Interviewer: A tryptophan sits on a strand of our target, a MoaD/ThiS family protein from Actinomycetes, and we have an 88-residue minibinder to set against it.

The target is: MDTTSVRVRYWAGAEAAAGVQTEDLDVSGANPVTVGHVRRAALAAHPTMGDVLARCSALADGRRLDDDAVVAEGVTVELLPPFAGG

The starting binder is: SKRAEAARVIREIIALLKKAKALGVDISKQEGLVEHQFGMSGEVFKERGFKTLEDFTNSLSPQELKNYLTFAKQLKEELEERLESFLQ

How does the binder meet that tryptophan, W11?

Designer: With L33 from its second helix and F71, Q74 and L75 from its fourth. Every structure here is computed, and each substitution's effect is read from a prediction, with nothing measured. Each variant is compared with the template, the best design so far.

Interviewer: Tell me if Q37M, E64F and Q74V compromise predicted binding.

Designer: Yes, they do. Binder Q37 lies against target L80 and F83, and binder E64 against F83 and A84. Binder Q74 hydrogen-bonds to the target's E15 and the backbone of Y10 and A12, which valine's side chain cannot do. That may matter, but the variant has no reliable placement to inspect.

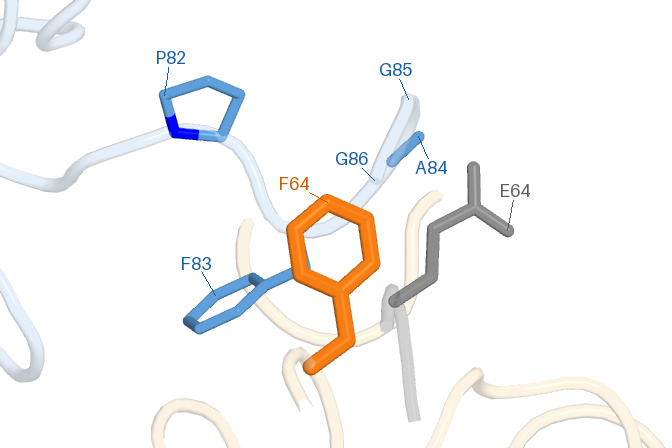
Binder E64F near target P82, F83 and A84, with the old side chain gray, the new one orange and target residues blue. The close-ups each come from a single predicted structure, whose polar contacts are dashed; the text goes by what most predictions agree on, which may be fewer bonds.

Interviewer: Is the S41I, E78M variant predicted to hold on to the target more tightly?

Designer: The prediction says yes, and it becomes the template. Binder E78 gives up a salt bridge with target R9, while methionine packs against both R9 and W11. A flexible, nonpolar chain plausibly suits that aromatic surface. Binder position 41 has no consistent contact either way. Elsewhere, binder H36 gains target L80, and Q74 loses its bond to target E15.

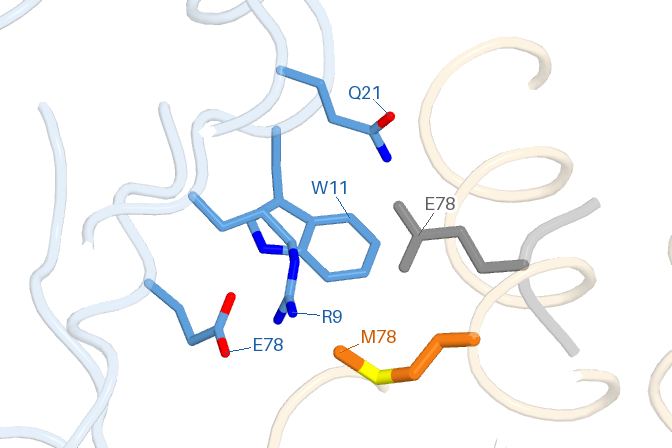
Binder E78M with target R9, W11, Q21 and E78.

Interviewer: Predict the direction in which F38L and Q74R shift affinity.

Designer: Downward; predicted affinity drops sharply, and the binder finds no dependable position. Binder F38 has no regular target contact, whereas Q74 rests on target W11 and bonds to the backbone on either side. Arginine may be too long for that arrangement, though F38L could also disturb the binder's fold.

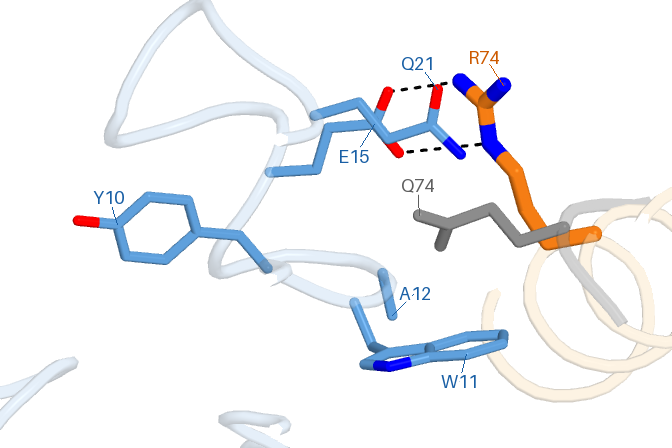
Binder Q74R with target Y10, W11, A12 and E15.

Interviewer: Relative to the template, would L33Y and M78D be expected to raise or lower binding?

Designer: Lower it, most likely. Binder L33 nestles among target W11, E78 and L80, where tyrosine may be too large. Aspartate is short and charged, a poor replacement for methionine against target W11. With the docking uncertain, both explanations remain inferences.

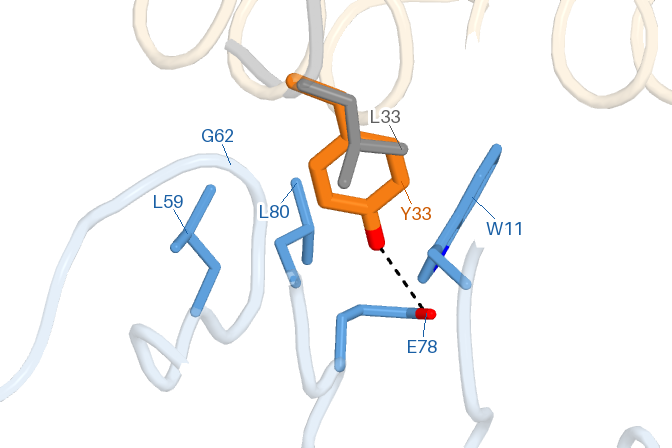
Binder L33Y with target W11, L59, E78 and L80.

Interviewer: Tell me if S28H and L33F compromise predicted binding.

Designer: Yes, severely, and no trustworthy complex emerges. Binder S28, in a loop, only grazes target G62. Phenylalanine again puts a six-membered ring where leucine fits against target W11 and L80, so crowding is plausible, although S28H may contribute.

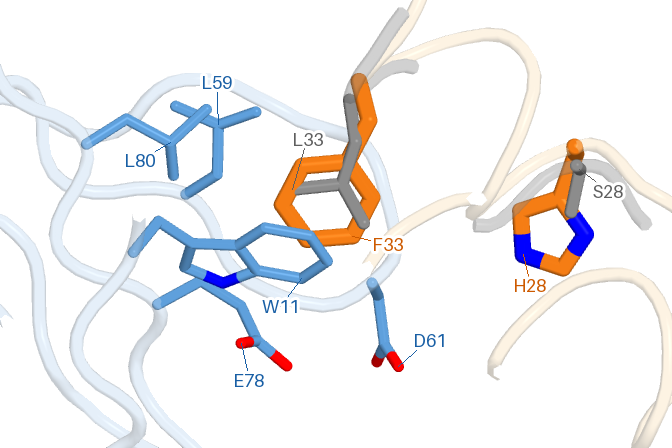
Binder L33F and S28H with target W11, L59, D61, E78 and L80.

Interviewer: Is the F56L, Y68A, L75V variant expected to grip more tightly?

Designer: Seemingly not; its predicted grip loosens greatly, leaving its position unresolved. Binder Y68 packs against target F83, F56 brushes the same ring, and L75 meets target W11. All three side chains shrink, probably removing cover from both target aromatics and perhaps hollowing the binder's core.

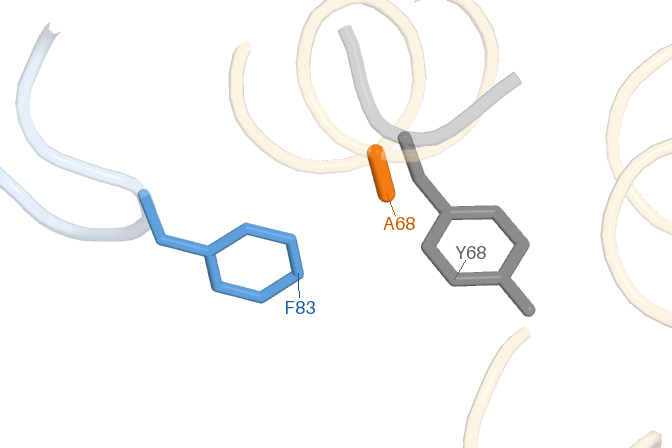
Binder Y68A with target F83.

Interviewer: Which way do L60W, E64Y and F71V shift predicted affinity?

Designer: Downward; it likely falls a long way. Binder L60 contacts target F83, E64 skims F83 and A84, and F71 presses on target W11. The variant adds bulk beside one target ring and removes it beside the other. Without a credible pose, I cannot separate those effects.

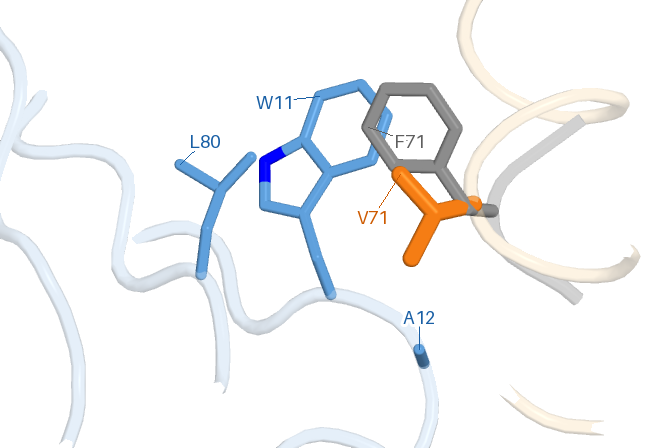
Binder F71V with target W11, A12 and L80.

Interviewer: Would M40K and M78A be expected to raise or lower binding?

Designer: Lower it, most likely. Binder position 40 makes no lasting target contact as methionine or lysine. Alanine at 78 loses methionine's packing against target R9 and W11, which suggests that reach matters there, though the added charge at 40 may also cost something.

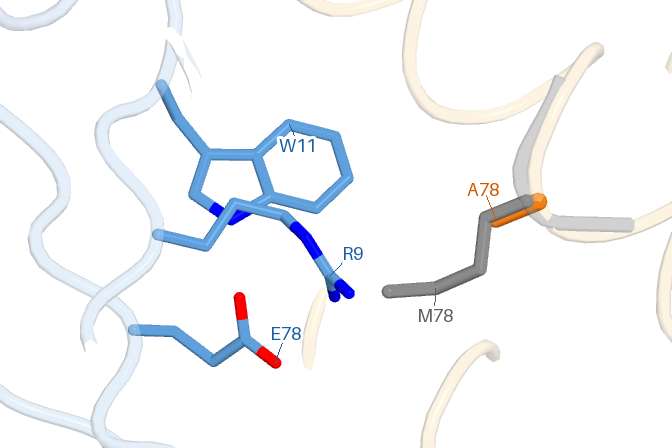
Binder M78A with target R9, W11 and E78.

Interviewer: Tell me if G32S and F71V compromise modelled binding.

Designer: Yes, the predicted loss is large, with no settled binding mode. Binder G32 lies just within reach of target L59 and G62, where even serine might crowd. F71V recurs with a different companion, strengthening the suspicion that valine is too short to cover target W11.

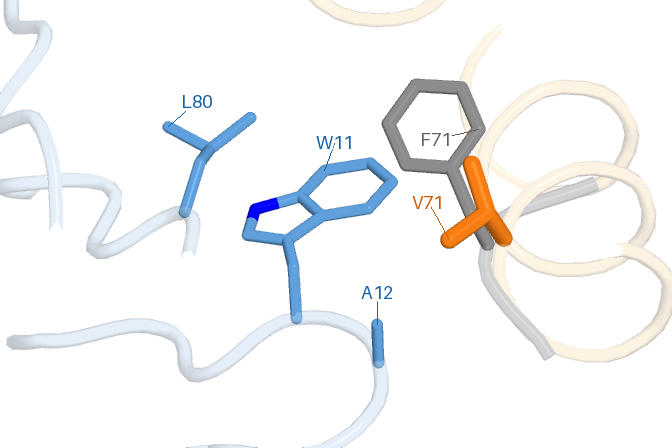
Binder F71V beside target W11, A12 and L80.

Interviewer: Is the E31I, T70F variant predicted to hold on more tightly?

Designer: Seemingly not; its modelled grip loosens. Binder position 31 has no stable target contact before or after, and phenylalanine at 70 touches target A12 just as threonine does. The larger ring finds no new partner, but the contacts don't explain the decline.

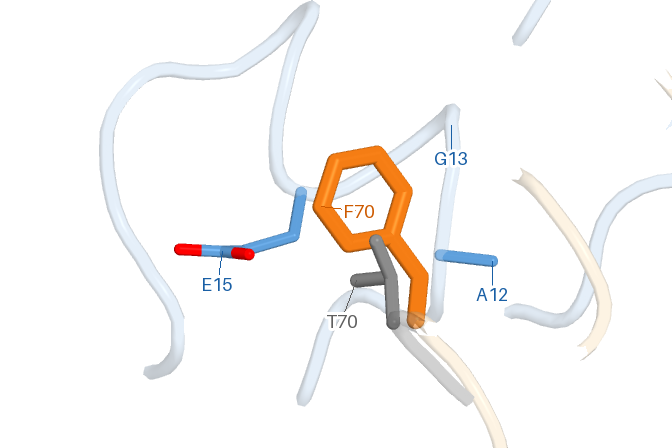
Binder T70F with target A12, G13 and E15.

Interviewer: Predict how F38V, E64V and Q74L shift affinity.

Designer: Steeply downward, most likely, and the placement becomes unreliable. Binder F38 and E64 make little or no target contact. Leucine at 74 could still lie against target W11, but it lacks glutamine's amide for bonding to the neighbouring backbone, a plausible part of the loss.

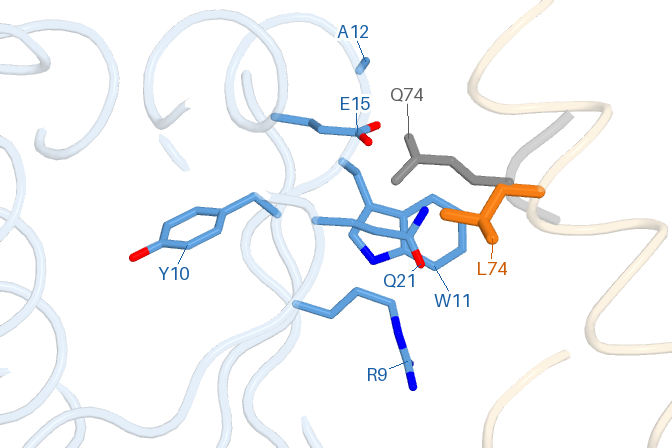
Binder Q74L with target Y10, W11, A12 and E15.

Interviewer: Relative to the template, would E64D, Y68L and Q74E be expected to raise or lower binding?

Designer: Lower it, most likely. Binder D64 packs against target A84 and L68 still reaches F83, although binder L60 loses that ring. Glutamate at 74 keeps target W11 and the A12 backbone bond, but drops the Y10 bond and brings negative charge near target E15. Repulsion may contribute.

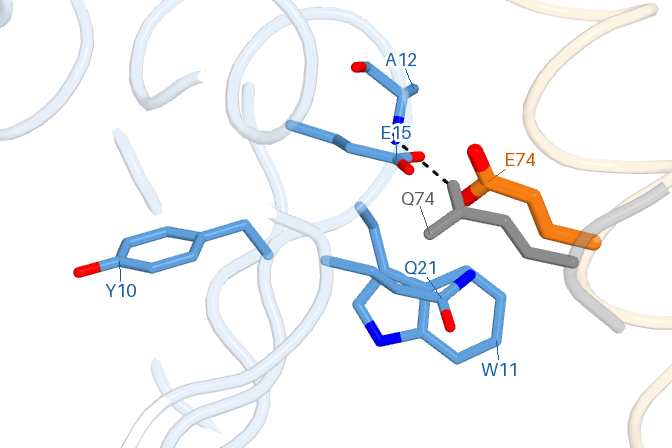
Binder Q74E with target Y10, W11, A12 and E15.

Interviewer: Tell me if K29A and E64Q compromise computed binding.

Designer: No, predicted binding is about the same, so the template stands. Alanine at binder position 29 removes a positive charge near target R9 and contacts target D61. Glutamine at 64 only brushes target A84. The apparent relief of repulsion brings no net gain in this pair.

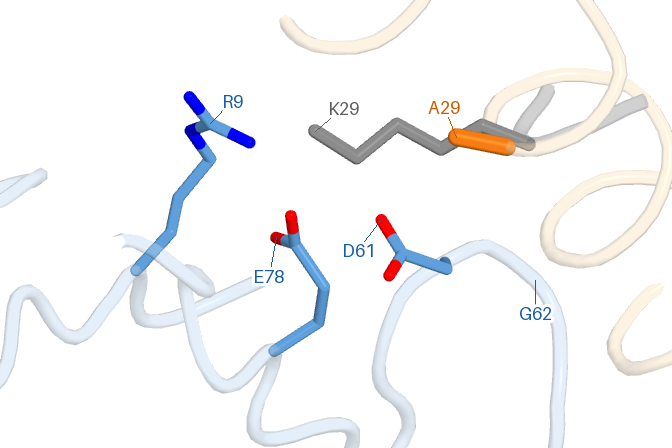
Binder K29A with target R9, D61, G62 and E78.

Interviewer: Is the T70V, M78E variant expected to hold on more tightly?

Designer: Seemingly not; the computed grip weakens. Valine at binder position 70 keeps the contact with target A12. Glutamate at 78 restores the salt bridge with target R9 but gives up W11. This again suggests that packing is worth more here than an exposed charge pair, though T70V comes along too.

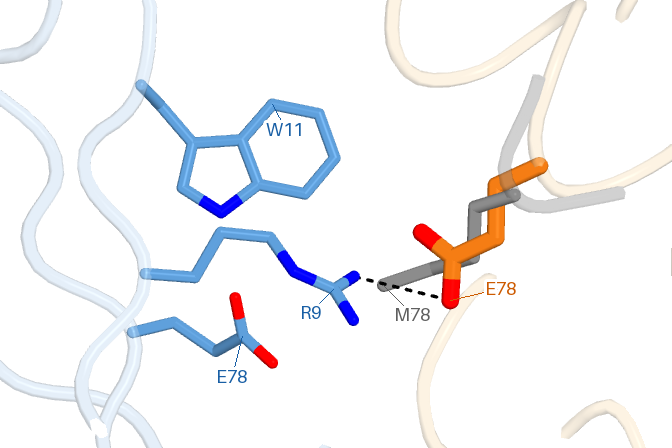
Binder M78E with target R9, W11 and E78.

Interviewer: In which direction do Q74N and E77R shift predicted affinity?

Designer: Downward; a large drop is likely, with no convincing docked arrangement. Asparagine keeps the amide of binder Q74 but is one carbon shorter, perhaps too short to reach the target's Y10 and A12 backbone. Binder E77 scarcely meets target Q21, yet its charge reversal could matter too.

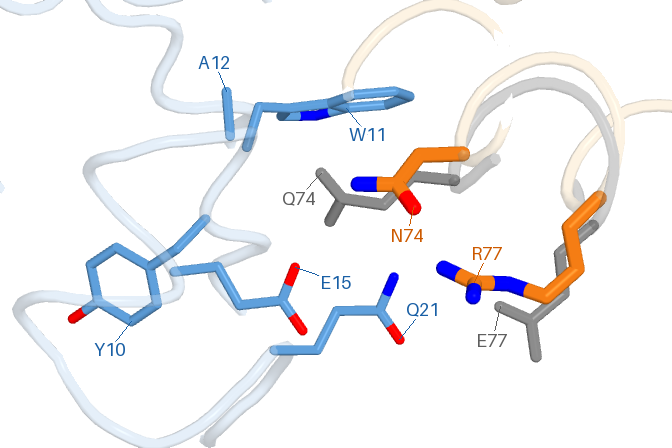
Binder Q74N and E77R with target Y10, W11, A12, E15 and Q21.

Interviewer: Would H36Q and Q74W be expected to raise or lower binding?

Designer: Lower it greatly, most likely. Binder H36 hydrogen-bonds to target S57 and packs against L59 and L80, and glutamine lacks its flat ring. Tryptophan at 74 replaces a slim amide with considerable bulk beside target W11. Either could hurt, and the pose is too uncertain to decide.

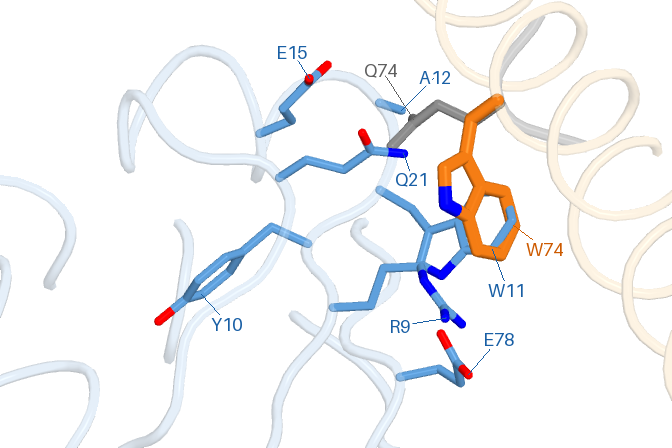
Binder Q74W, laid onto the earlier design's pose, with target Y10, W11, A12 and E15.

Interviewer: Tell me if Q30H and M40Y compromise modelled binding.

Designer: They don't; they strengthen predicted binding, and both enter the template. Tyrosine at binder position 40 reaches target F83, which methionine does not, plausibly a favorable meeting of rings. Position 30 stays without a steady partner. Binder K29 and G32 gain backbone hydrogen bonds with target G62, and L33 gains L59. Binder H36 loses target L59 and L60 loses F83, so the benefit may involve a wider resettling.

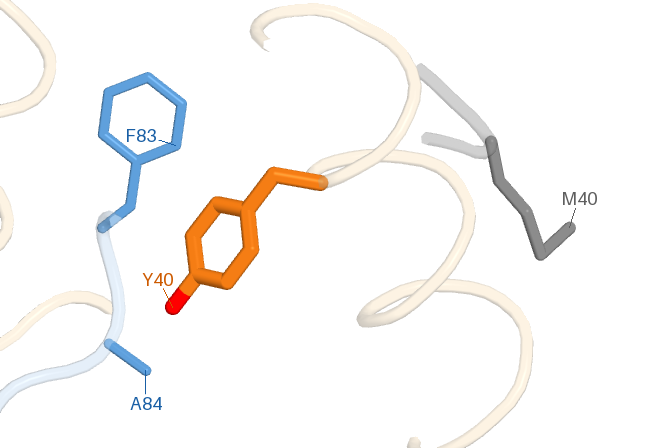
Binder M40Y with target F83 and A84, the old binder laid onto the new pose.

Interviewer: Is the R11K, L33H, F50L variant predicted to hold on more tightly?

Designer: Seemingly yes, and all three substitutions carry forward. Histidine at binder position 33 keeps leucine's contacts with target W11, L59 and L80 and adds a hydrogen bond to target E78. Its compact polar ring may fit where larger rings would not. Binder positions 11 and 50 make no consistent contact but could act indirectly. Binder Q74 trades its bond to target Y10 for one to E15, and M78 leaves target R9.

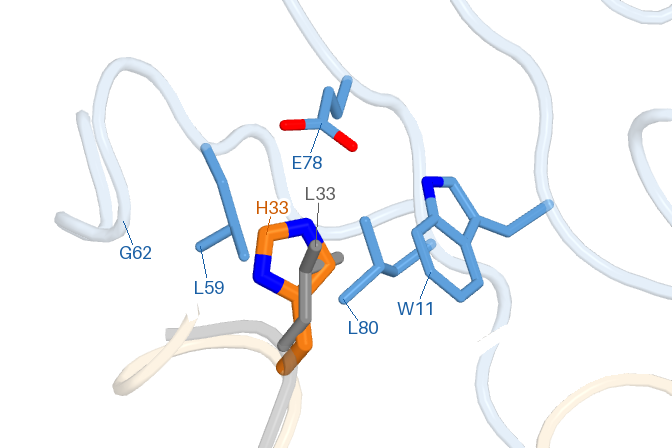
Binder L33H with target W11, L59, E78 and L80.

Interviewer: Which design is best overall?

Designer: That last variant, predicted to bind far better than the start, with a confidently modelled interface. It carries R11K, Q30H, L33H, M40Y, S41I, F50L and E78M.

Its sequence is: SKRAEAARVIKEIIALLKKAKALGVDISKHEGHVEHQFGYIGEVFKERGLKTLEDFTNSLSPQELKNYLTFAKQLKEMLEERLESFLQ

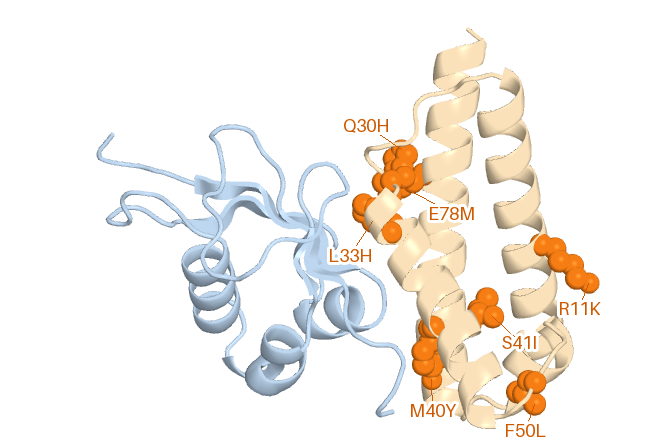
The final complex, target pale blue and binder pale orange, with side chains that differ from the start as orange spheres.

Interviewer: What does this target want from a binder?

Designer: The predictions favor covering its two aromatic residues, W11 and F83. Binder F71 spans both, a long nonpolar M78 lies against W11, and Y40, Y68 and H36 surround F83. Polar groups need the right reach: a compact histidine at binder position 33 for target E78, and glutamine at 74 for the target's A12 backbone and E15. Binder positions 29 and 32 lie close enough to bond with target G62 through their backbones.

The predictions disfavor replacing binder Q74, shrinking F71 or Y68, six-membered rings at 33, and short or acidic residues at 78. Because the substitutions always come in groups, each preference remains an inference.